# Designing a minibinder against HPr

The target is an HPr family phosphocarrier protein from the Bacteroidota/Chlorobiota group.

Target sequence: MITKKVTVRMKAGLHARPSSMLVKTASGFVSDFMIELQGYRINGKSILGIMMLAAECGTELQLMMDGPDEHEAMDAVVRLFAANFSEEGEAQERGEERGDEKGDDHGDEKGDDHG

The site centres on the target's hydrophobic helical residues I47, L48, M51 and M52, bordered by its polar K24, N43 and S46.

Starting 88-residue binder: DNKDEKILGSDIDEERGRSLIVFEKKGKFYLRLRDSKGKVRTLQLKMTEKGDVKVSGPISYEELLNYTDDKEIAKLMIEDINRGAKNQ

Modelled complex:
């Protein structure tokens, strides 16, 4: 189980459309997903539950993921919050390349010994 | 009157006069549905100990489409309703 805090940045809060995007994304993973706000804990795969949180702009939520794909699930959901539920993604789509797709060269410190 | 209601979320179709509103009143949660003819249905929402949502009274996917054109939202709400029924 892992936890992480995110902040709602949508002016209208987690209303119906961002809530459906969140549920759709999280439902692509097998991990259990819970959201906690001020002692209330709801199933993050429940669109009605998310709306009942009434998370307004500026609200900090604690996300909890528990399962075999918990890291991937957390990363996907955190990216939704960071992209403000697609508005930022449209602006970045004009970039030449999406680094996410490459998997990158993290592998290694190839030990670049050019020295 | 509605002064004690806190709107928590909504899907409003002004062109057809339809709406789907989640609200809180006196510590209880509700889903208010208004169709294009102005007919209103209100269901109570209750959070279970497991964090799921139980909805009072039956509603089908087809009925939900009277209140919204957003098939994804309607489908997700039906999934909530089915999940709550299975937890009984």
């Amino acid at each position: 189980m892992i936890t992480k805090k995110v902040t709602v940045r949508m002016k209208a809060g987690l209303h119906a459309r961002p809530s459906s995007m969140l549920v759709k994304t999280a439902s692509g993973f097998v991990s259990d997903f819970m959201i906690e706000l001020q002692g209330y804990r709801i199933n993050g795969k429940s669109i009605l539950g998310i709306m009942m949180l009434a998370a307004e702009c500026g609200t900090e939520l604690q996300l909890m993921m528990d399962g075999p794909d918990e890291h991937e699930a957390m990363d996907a959901v955190v990216r939704l919050f960071a992209a403000n539920f697609s508005e930022e993604g449209e602006a970045q789509e004009r970039g030449e390349e999406r680094g996410d797709e490459k998997g990158d060269d993290h592998g290694d410190e190839k030990g670049d010994d050019h020295g | 009157d509605n002064k004690d209601e806190k709107i928590l979320g909504s899907d409003i179709d002004e062109e057809r006069g339809r709406s789907l509103i989640v609200f809180e009143k006196k510590g209880k949660f509700y889903l208010r549905l208004r169709d294009s003819k102005g007919k209103v249905r209100t269901l109570q929402l209750k959070m279970t100990e497991k964090g799921d949502v139980k909805v009072s009274g039956p509603i089908s996917y087809e009925e939900l489409l009277n209140y919204t054109d957003d098939k994804e939202i309607a489908k997700l709400m039906i999934e909530d309703i089915n999940r709550g029924a299975k937890n009984q």

The binder's strands cover target M51 and M52, while its second helix lies against target K24, S46, I47 and L48. All structures, and all judgements of stronger, weaker or unchanged binding, are computed rather than measured. Every swap is in the binder, and each design builds on the best design so far.

## Design 1

K to E at position 50 and Y to F at position 61, versus the starting design: predicted binding is about the same. Binder residue 50, in a loop, only grazes target M34 with either charge, and residue 61 makes no steady contact. Neither swap is kept.

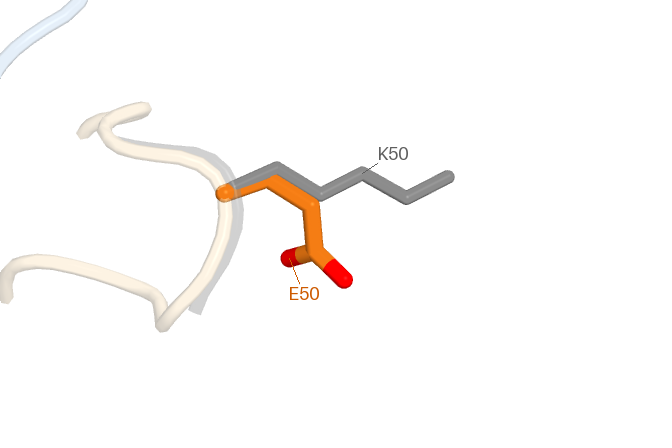
K to E at position 50, old side chain gray and new orange, with no target residue (blue in other close-ups) near enough to draw. These views use one predicted model apiece and draw its polar contacts as dashes; only those that persist from model to model count as bonds in the text.

## Design 2

With L to E at position 8, L to V at 76 and D to S at 80, the binder is expected to grip about as tightly as before. Binder E8 loses target M52, while V76 keeps its neighbours. Binder S80 still hydrogen-bonds to target S46, perhaps cushioning the loss of aspartate's bonds to the backbone of target I47 and L48. The starting design stays.

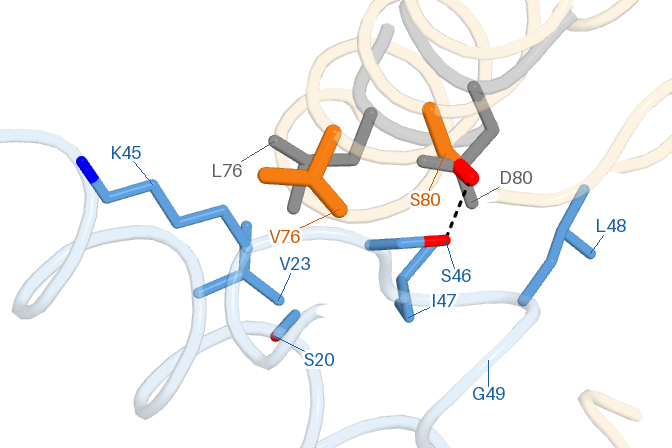
D to S at 80 and L to V at 76, with target S20, V23 and S46 to L48.

## Design 3

V to F at position 55, D to L at 80 and R to N at 83 — predicted call: far worse. No reliable pose emerges, and the swaps are dropped. Leucine cannot make binder D80's side-chain hydrogen bonds, a plausible cause, though the other swaps may contribute.

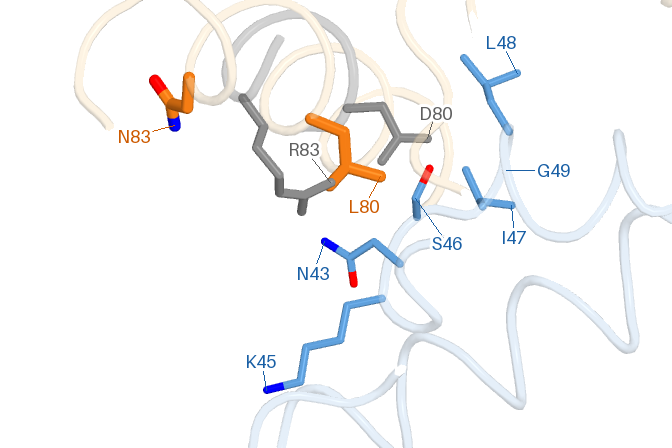
D to L at 80 and R to N at 83, overlaid on the earlier pose, with target N43 and K45 to G49.

## Design 4

D to S at position 1 and G to A at 9, versus the best design so far: the variant is predicted to bind tighter. Binder G9 only brushes target M51, whereas alanine's methyl group rests against it. That seems the likelier source of the gain, since position 1 has no steady contact. Both swaps carry forward.

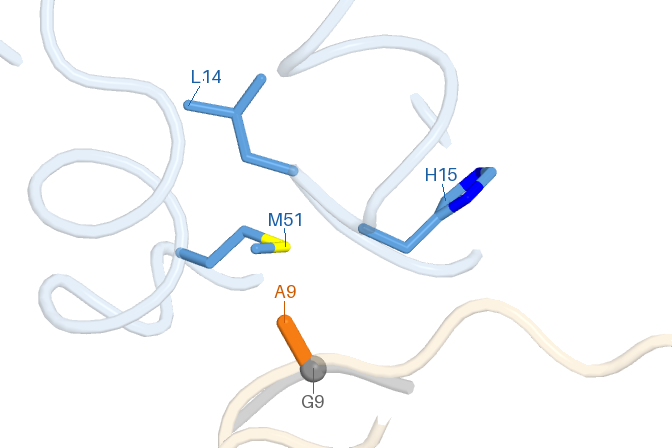
G to A at 9, with target L14, H15 and M51.

## Design 5

After G to M at position 51, D to S at 80 and R to W at 83, the modelled grip is looser. Binder M51 gains target M34, R41 and I42, and binder W83 meets target K45. However, target I47 loses both its backbone bond to binder residue 80 and its contact with binder I73, which may outweigh the additions. Nothing is kept.

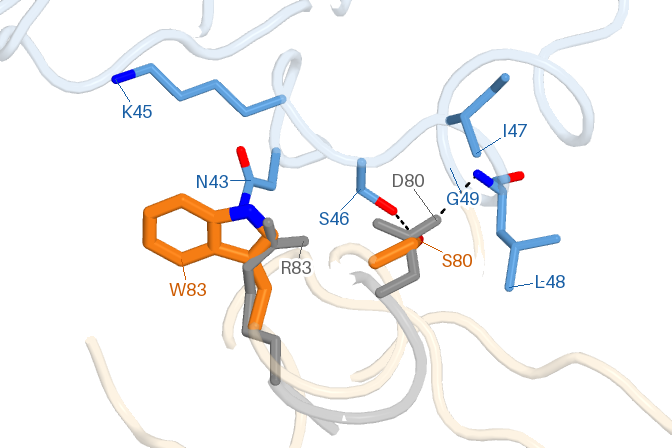
D to S at 80 and R to W at 83, with target N43 and K45 to G49.

## Design 6

S to M at position 10, F to G at 29 and L to G at 45 — predicted call: far worse. Binder F29 and L45 both cover target M52, and the latter also reaches target L48. The glycines hardly reach the target and may also destabilize the sheet, while binder M10 makes no steady contact. All are discarded.

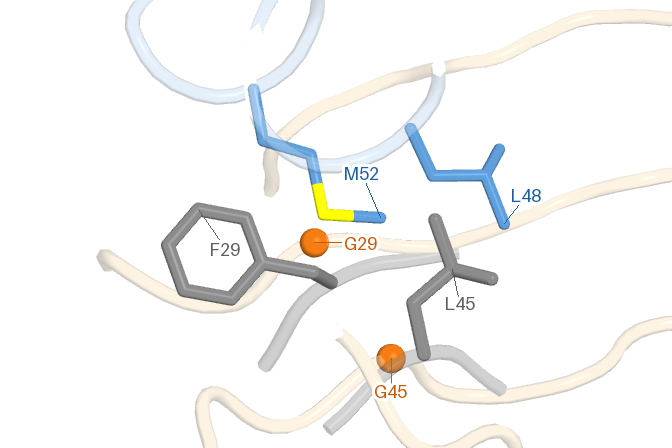
L to G at 45 and F to G at 29, with target L48 and M52.

## Design 7

F to L at position 29 and D to P at 80, versus the best design so far: predicted binding is much weaker. The binder cannot be placed reliably, and the pair is dropped. Proline lacks aspartate's hydrogen-bonding side chain and tends to break helices, making it the likelier culprit.

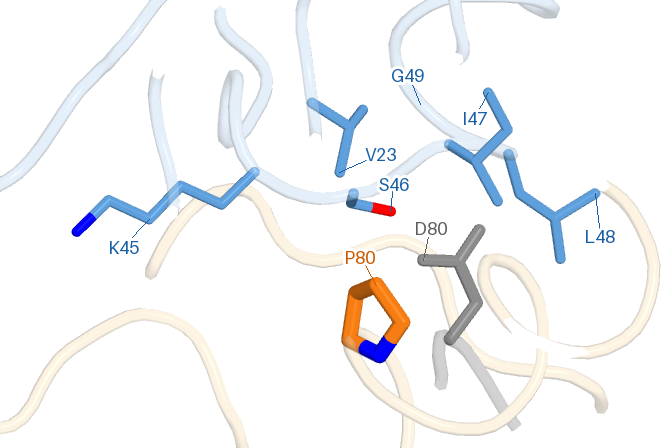
D to P at 80, with target V23 and K45 to G49.

## Design 8

With E to D at position 72 and I to Y at 81, the binder is expected to grip more tightly. Binder E72 only skims target K24 in the preceding best model, whereas the shorter D72 lies against it and forms a salt bridge. This may explain the gain, as position 81 has no steady contact either way. Both swaps are kept.

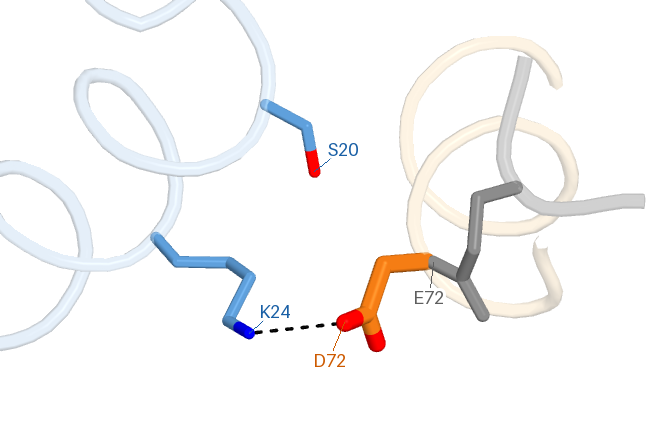
E to D at 72, with target S20 and K24.

## Design 9

L to A at position 45 and D to S at 52 — predicted call: worse. Binder S52 preserves the hydrogen bond to target N43, but binder A45 loses target L48 and scarcely reaches M52. Alanine is probably too short for this hydrophobic patch. Neither swap stays.

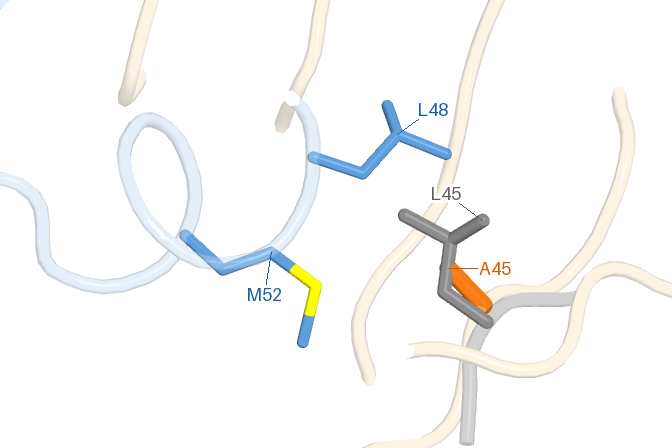
L to A at 45, with target L48 and M52.

## Design 10

D to Y at position 72 and D to I at 80, versus the best design so far: computed binding is far weaker. There is no trustworthy pose, but the swaps remove the carboxylates serving target K24 and S46 to L48, a likely cause. Both are dropped.

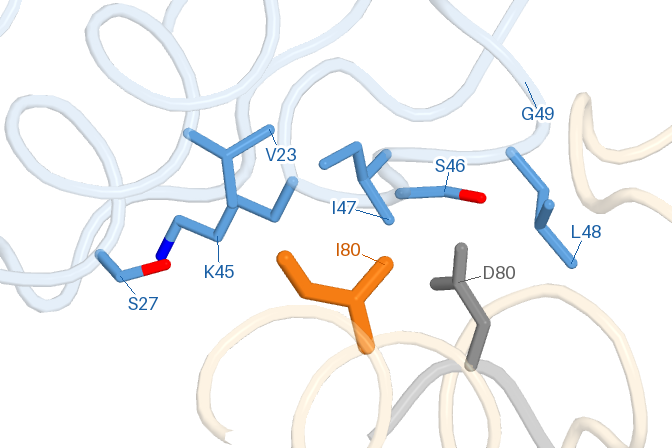
D to I at 80, with target V23, S27 and K45 to G49.

## Design 11

After R to K at position 16, L to I at 45 and L to A at 76, the predicted grip is tighter. Binder I45 retains target L48 and M52, binder A76 keeps target V23 and I47 but loses S20, and binder K16 has no steady contact. Binder L31 now reaches target L48, while binder M77 shifts from there to target I47. The core may settle more snugly, although binder V53 loses target M52. All three carry forward, with none individually credited.

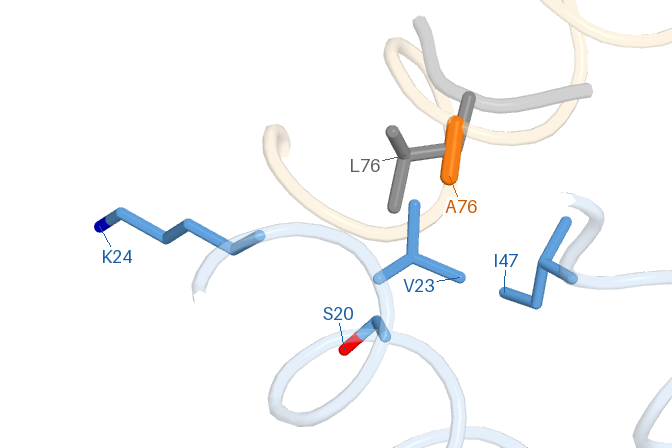
L to A at 76, with target S20, V23, K24 and I47.

## Design 12

V to W at position 22 and D to N at 52 — predicted call: far worse. Binder N52 still bonds to target N43, and the tryptophan reaches target A16 and L48 as well as M51. Yet binder L8, L31 and R83 lose their contacts with target M52, L48 and K45 respectively, suggesting that the large ring disturbs the fit. The pair is discarded.

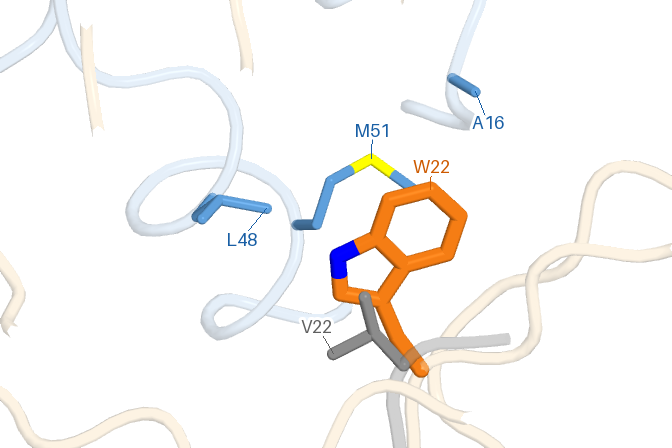
V to W at 22, the old binder overlaid on the new pose, with target A16, L48 and M51.

## Design 13

M to L at position 47 and G to L at 51, versus the best design so far: they are predicted to bind about equally. Binder L47 keeps target I42 but loses M52. Binder L51 adds target M34, R41 and I42 while retaining its backbone bond to N43. Gain and loss may cancel, and neither swap is kept.

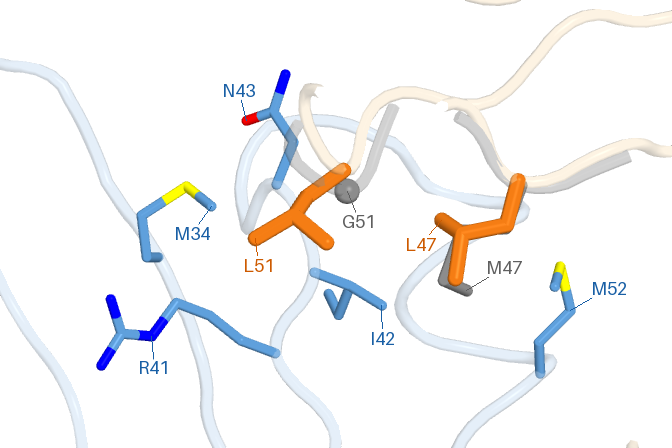
G to L at 51 and M to L at 47, with target M34, R41, I42, N43 and M52.

## Design 14

With M to L at position 47 and D to W at 72, the binder is expected to grip more loosely. Binder L47 trades target M52 for Y40. Binder W72 touches target K24 but cannot form the salt bridge, plausibly the larger cost, and binder A76 loses target V23. Both swaps are dropped.

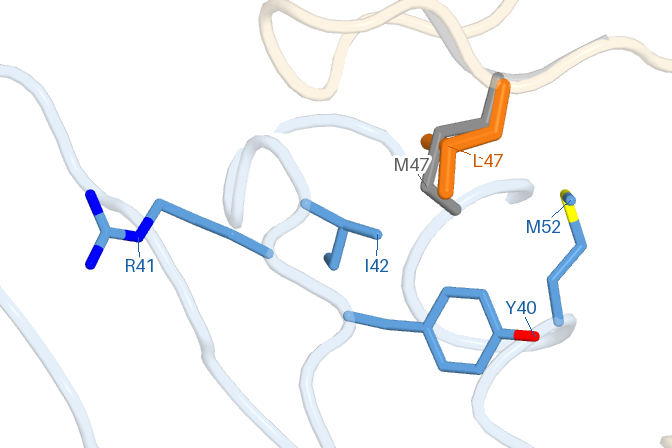
M to L at 47, the old binder overlaid on the new pose, with target Y40, R41, I42 and M52.

## Design 15

K to P at position 3, F to K at 29 and V to F at 55 — predicted call: worse. Binder P3 makes no steady contact, and binder K29 still meets target M52. Binder F55 presses on target L48, which valine only brushes, but binder A76 and R83 lose target V23 and K45 respectively. Crowding is one possible reading. Nothing carries forward.

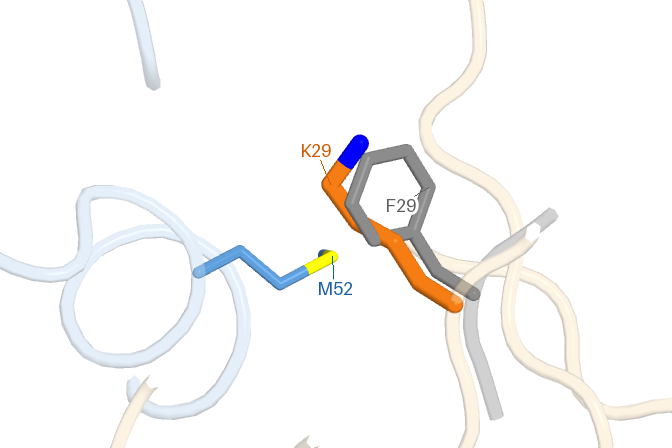
F to K at 29, with target M52.

## Design 16

F to K at position 29 and M to I at 77, versus the best design so far: predicted binding is about the same. Lysine keeps the contact with target M52, perhaps through its hydrocarbon stem, and binder I77 touches target L48 instead of I47. This suggests lysine alone does not explain design 15. Neither swap is adopted.

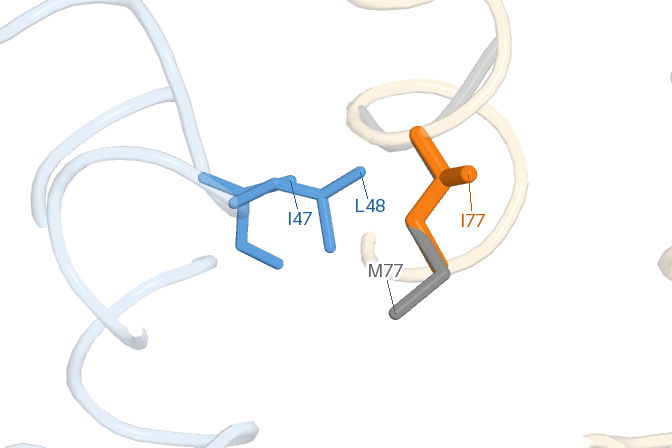
M to I at 77, the old binder overlaid on the new pose, with target I47 and L48.

## What this target wants

Design 11 is best overall, with a confidently modelled interface and far better predicted binding than the start. It combines the swaps from designs 4, 8 and 11.

Final sequence: SNKDEKILASDIDEEKGRSLIVFEKKGKFYLRLRDSKGKVRTLQIKMTEKGDVKVSGPISYEELLNYTDDKDIAKAMIEDYNRGAKNQ

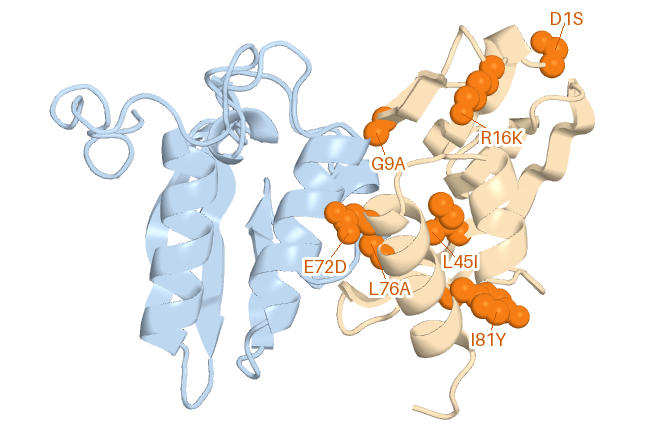
The final complex, target pale blue and binder pale orange, with side chains that differ from the start as orange spheres.

Because swaps come in groups, preferences at single positions are inferences. The predictions favor a close hydrophobic fit over target I47, L48, M51 and M52, supplied by binder L8, A9, V22, F29, L31, I45, M47, V53, I73, A76 and M77. Binder position 45 appears to need the bulk of leucine or isoleucine, alanine suits 9 and 76, and 29 can tolerate lysine.

Around this core, they favor polar anchors: binder D80 for target S46 and the adjoining backbone, binder D72 for target K24, and the binder's backbone at 51 and a hydrogen-bonding side chain at 52 for target N43. Serine at binder position 80 is tolerated in one of two combinations.

In the binder, the predictions argue against hydrophobic residues or proline at 80, aromatics at 72, tiny residues at 45, and large rings at 22 or 55, even where those rings add contacts.